Designing a minibinder against a MerR family regulator from Labrys

A phenylalanine, flanked on its helix by an arginine and a threonine, marked the binding site on a MerR family transcriptional regulator from Labrys. The binder was a helical protein of 69 residues. All structures and binding outcomes described here came from computation, and none was measured.

Target sequence: MSKLEASSATNAKGQPVTVFMADHEKASNGAITYTIGDLAREFGVTLRTLRFYEDKGLLNPTRDNLTRLYSARDREHLQLILKGKRLGFTLVEIGEMIAHHGEGRGASLDISANTVRDQIEHLERQRREIDEALVELRRSYEGLANALSR

Starting binder: MSRRRRREEEEFNDDFFRDLIDDFKEEGLSPSDAFAFFFEIAGPFALRGFRRFFRFVKEEDPEFSLFLA

In the starting model, binder F16, F37 and I41 gathered around that phenylalanine, target F52, while binder F24 and E27 met target R48. The binder's first helix ran toward target E93 and H122, and its loop residue F45 lay against target G88 and L123. Each step edited the running best and was compared with it.

The first step, R4I with R7Y, left predicted binding about level and was set aside. In the first helix, R4 had formed a salt bridge with target E93, hydrogen-bonded to Q119 and rested against H122. Isoleucine lost these contacts, but binder R5 took them over, which may explain the tolerance. Neither residue at position 7 held a contact.

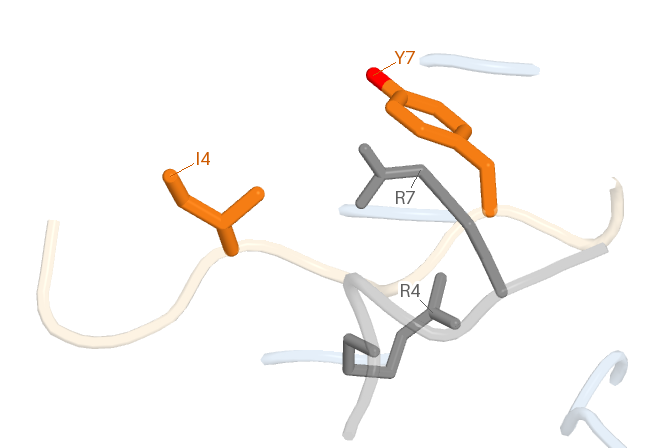
R4I and R7Y, with old side chains in gray and new ones in orange; target residues, blue in the close-ups, are too distant to appear here. Throughout, dashed lines are the polar contacts of just the one model drawn; only those that persist from model to model count as bonds in the text.

With E40V and F45W, predicted affinity fell sharply, and the variant could not be placed reliably. E40, in the third helix, had hydrogen-bonded to target T49 and to both the side chain and backbone of T46. Valine's side chain cannot do this, and tryptophan may have crowded the loop, but the two effects were not separated.

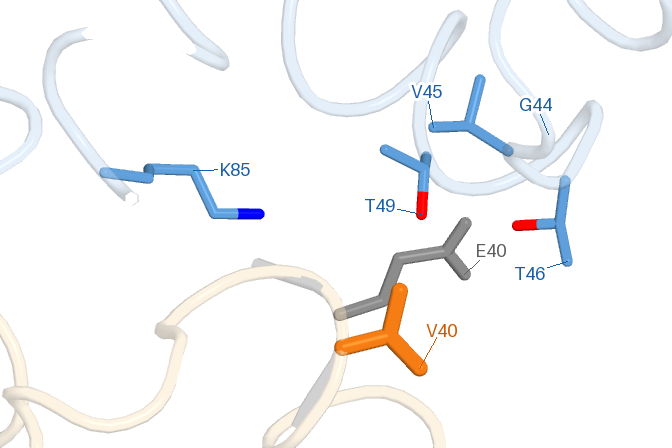
E40V laid onto the earlier pose, beside target V45, T46 and T49.

M1F with F24Y was predicted to impair binding. In the second helix, tyrosine stayed against target R48 and added a hydrogen bond, while binder D23 gained a salt bridge to the same arginine. Position 1 remained free of the target. These contacts did not explain the decline.

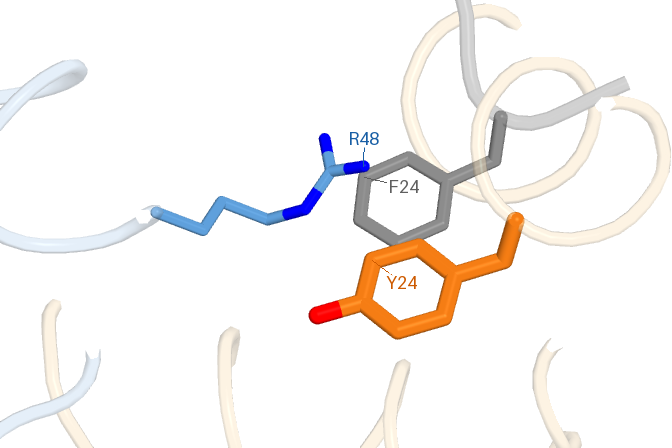
F24Y beside target R48.

M1S with L47I made little difference to computed binding and was not kept. Isoleucine in the fourth helix touched target I130 as leucine had, a conservative exchange, although binder E11 lost its hydrogen bond to the backbone of target V92.

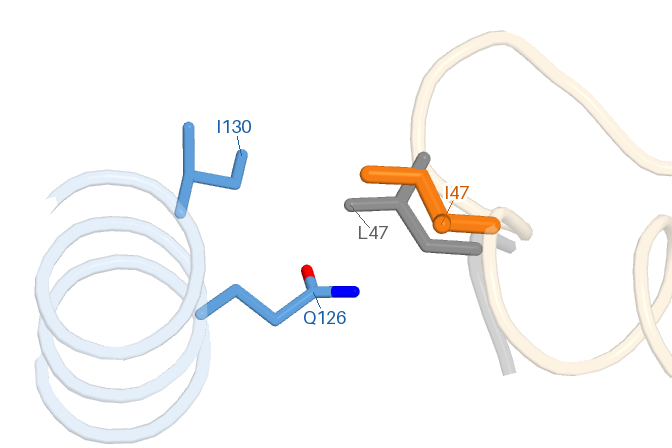
L47I with target Q126 and I130.

The predicted effect of A46S was neutral, and the starting design remained the running best. Neither alanine nor serine at this loop position engaged the target.

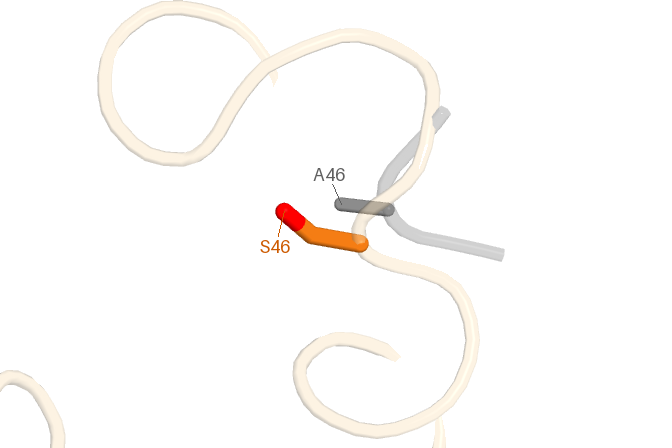
A46S, with no target residue close enough to draw.

R7L was predicted to improve binding and was carried forward. Arginine had found no lasting partner, whereas leucine settled against target V92 and E93, presumably covering their nonpolar carbons. Binder R4 also closed against target E93, and binder P44 against target R86, although E11 gave up its bond to the target V92 backbone.

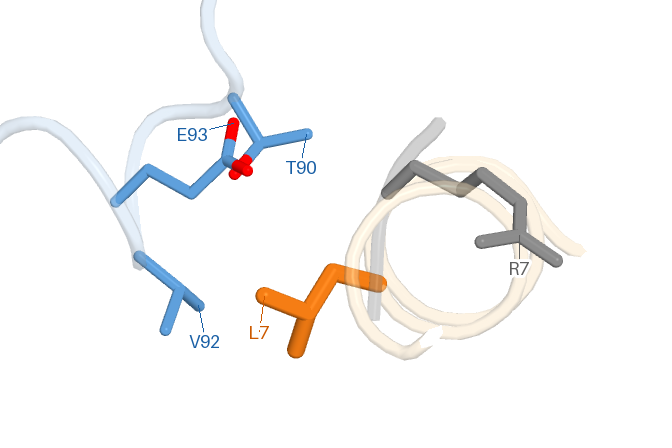
R7L with target T90, V92 and E93.

Computed binding went down steeply with F24E and F45Y. Glutamate formed a salt bridge with target R48, but binder E27 lost its own, so one ion pair merely replaced another. Tyrosine kept the contact with target L123 and the backbone hydrogen bond to Q126, while shifting from R86 to G88. Losing a ring at 24 or burying a hydroxyl at 45 could each have been costly.

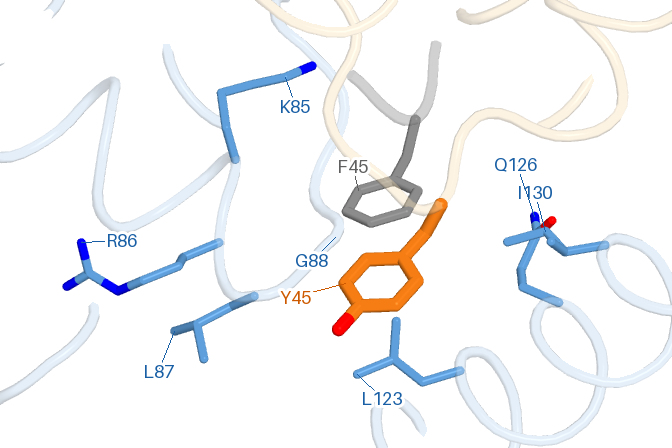
F45Y among target R86, L87, G88, L123 and Q126.

Predicted affinity fell with L7F alone. Phenylalanine did not keep leucine's hold on target V92 and E93, and binder R3 lost a salt bridge to target E96. Like the earlier tyrosine, the ring found no stable seat, suggesting that shape mattered here as well as hydrophobicity.

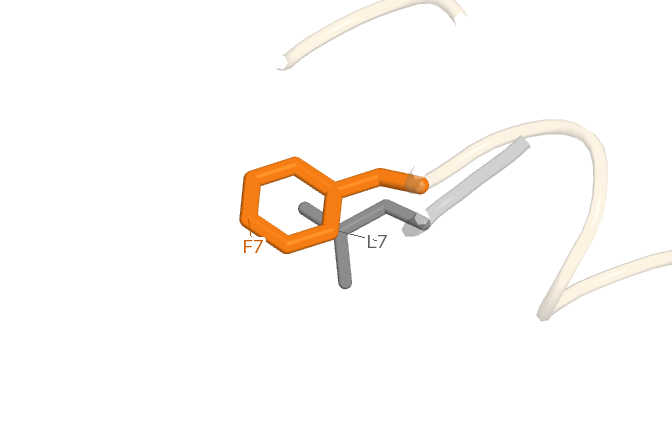
L7F, with no target residue near enough to be shown.

F24V with I41W had a strongly negative predicted effect and yielded no trustworthy model of the complex. I41, in the third helix, had fitted against target T49 and F52, where tryptophan may have been too bulky. Valine may also have been too short to replace the ring against target R48.

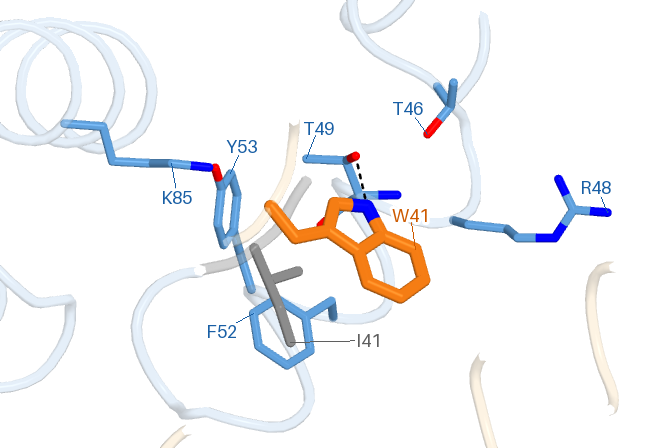
I41W among target R48, T49, F52 and Y53.

The paired third-helix edits F37N and E40D were predicted to weaken binding. F37 had spanned target R48, T49 and F52; asparagine kept only R48 and added a hydrogen bond to T46. Aspartate preserved the hydrogen bonds of E40 but lay less snugly against the target threonines. Lost packing probably outweighed the gains, which included binder F12 reaching target F52.

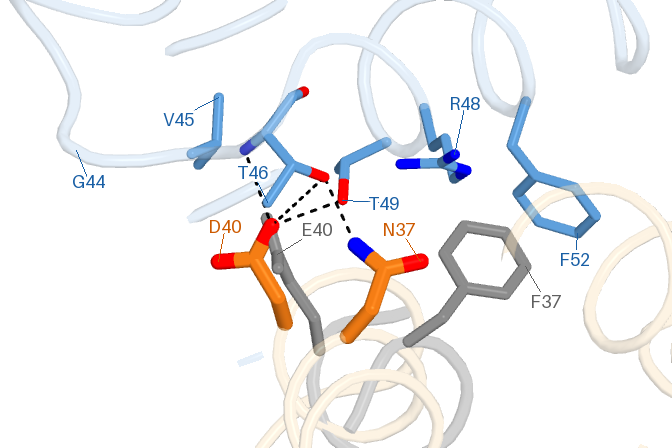
F37N and E40D with target V45, T46, R48, T49 and F52.

Predicted affinity rose with S2T and F45L, and both edits entered the running best. Position 2 stayed clear of the target. Leucine at 45 kept target L123 and the backbone bond to Q126, and exchanged R86 for L87 and G88, suggesting that a smaller aliphatic group suited this recess. Binder E11 also gained a salt bridge to target K85, and binder L47 touched target I130.

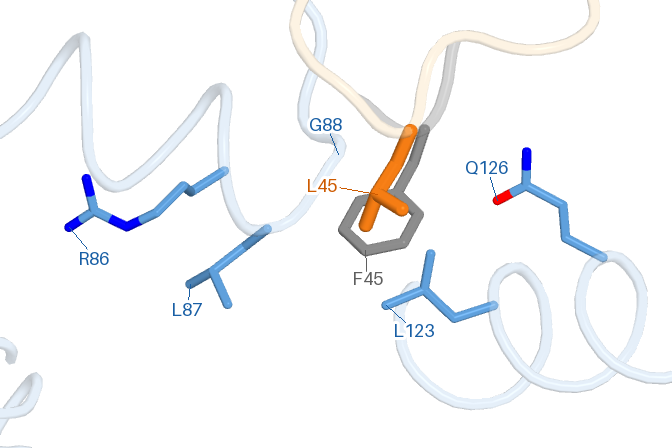
F45L with target R86, L87, G88, L123 and Q126.

R55E left computed binding essentially unchanged and was dropped. This fourth-helix position faced no partner with either charge. Elsewhere, binder R3 and L7 parted from target E96 and V92, respectively, at no evident cost.

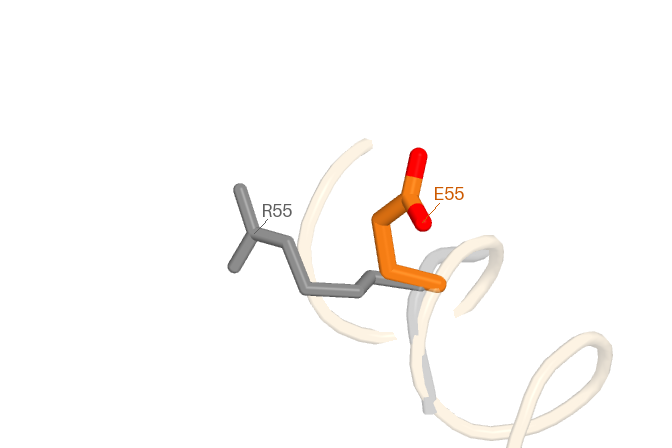
R55E, with no target residue within drawing distance.

D33E with A69Q was likewise predicted to be neutral and was not retained. Neither position, in the third helix and at the chain's end, engaged the target before or after.

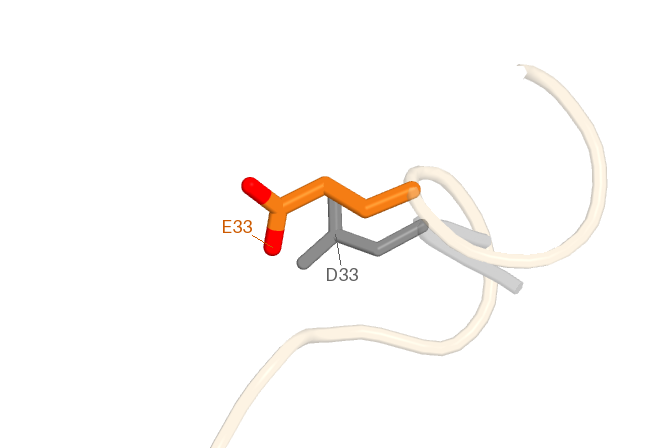
D33E, with no nearby target residue to show.

R4S with L7N lowered predicted affinity. Serine gave up arginine's links to target E93, Q119 and H122 and only grazed R125. Asparagine brushed target T90, where leucine had covered T90, V92 and E93. The first helix thus lost both a charged and a nonpolar anchor, and either loss may have mattered.

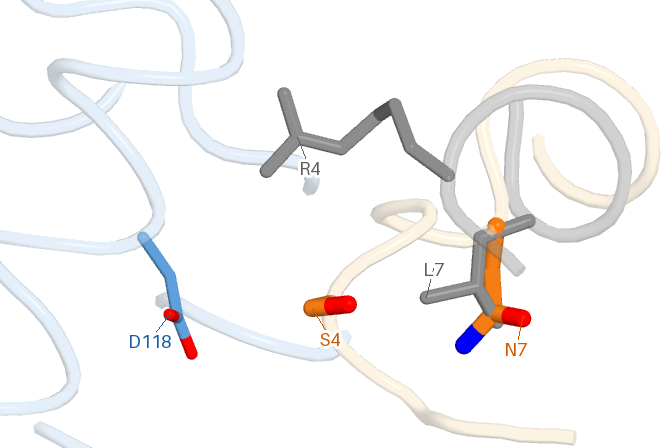
R4S and L7N, with target D118.

E11P with R51W was predicted to impair binding severely. E11 had paired with target K85, lain against T90 and L91, and hydrogen-bonded to the L91 backbone. Proline lost these interactions and may have distorted the first helix: the pose shifted, and binder R4 let go of target E93 and Q119. In the fourth helix, tryptophan lost arginine's faint contact with target E129.

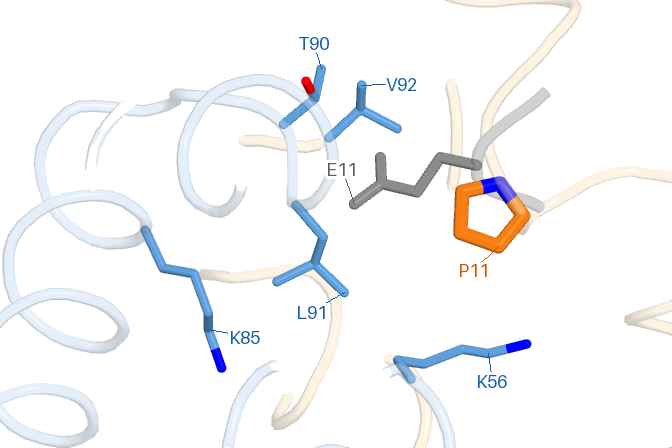
E11P with target K56, K85, T90, L91 and V92.

Computed binding went down with the loop edits L29H and L45F. Position 29 only skimmed target R48 in either form. The restored phenylalanine lost target L87, while binder E11 and R4 lost their K85 salt bridge and H122 packing on the target, respectively. This supported a preference for leucine at 45, although neither exchange was tested alone.

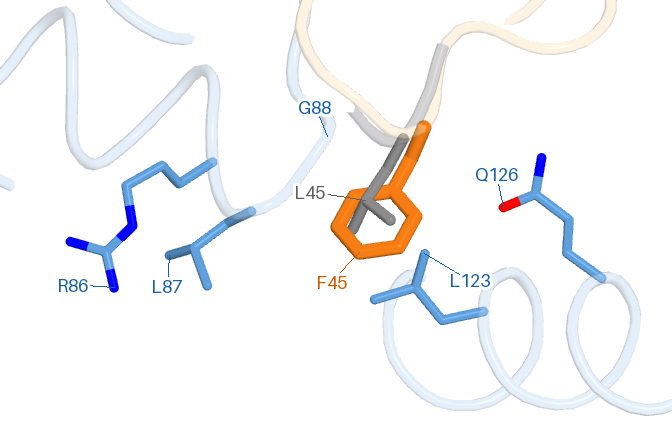
L45F with target R86, L87, G88, L123 and Q126.

R5E with D22R had a positive predicted effect, and both edits were kept. Glutamate in the first helix came lightly against target R125, while position 22 in the second helix remained unengaged. Charge complementarity may have helped, but the contacts gave no clear explanation, especially as binder R3, L7 and E11 lost touches with target E96, V92 and L91, respectively.

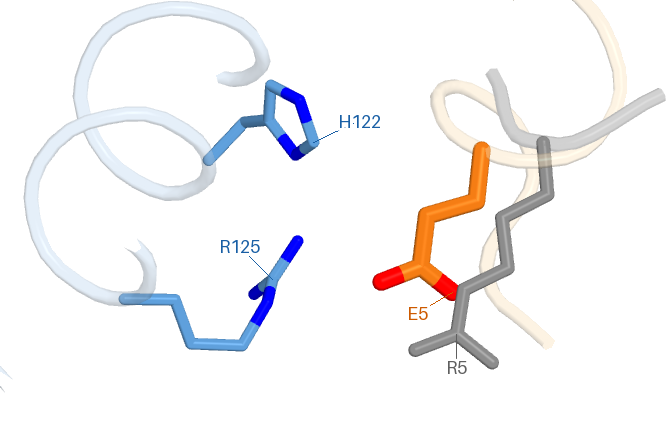
R5E with target H122 and R125.

This design was the best overall. It carried S2T, R5E, L7 in place of R7, D22R and F45L, had a confidently modelled interface, and was predicted to bind far better than the start.

Final binder: MTRRERLEEEEFNDDFFRDLIRDFKEEGLSPSDAFAFFFEIAGPLALRGFRRFFRFVKEEDPEFSLFLA

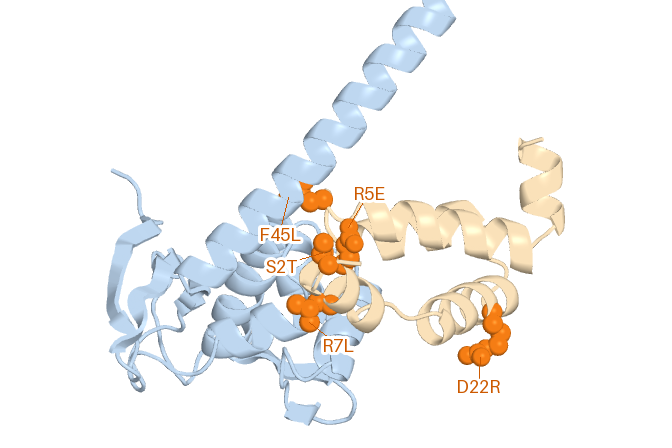
The final complex, with the target pale blue, the binder pale orange and side chains that differ from the start as orange spheres.

The predictions favored a binder that covered target F52 with hydrophobic side chains, here F16, F37 and I41, and met target R48 with the ring of F24 and the acid of E27. They favored glutamate at 40 for hydrogen bonds to target T46 and T49, and leucine at 45 against target L87, G88 and L123. Along the first helix, they favored an arginine reaching target E93, Q119 and H122, and glutamate at 11 for target K85 and the L91 backbone. Leucine at 7 was the only edit predicted to help when tested alone, although its contacts did not persist in the final model.

The predictions argued against aromatic rings at 7 and 45, tryptophan at 41, proline within the first helix, and trading the rings at 24 and 37 for smaller or polar groups. Most of these cautions rested on paired edits and so remained inferences. Added hydrogen bonds or salt bridges did not by themselves ensure better predicted binding.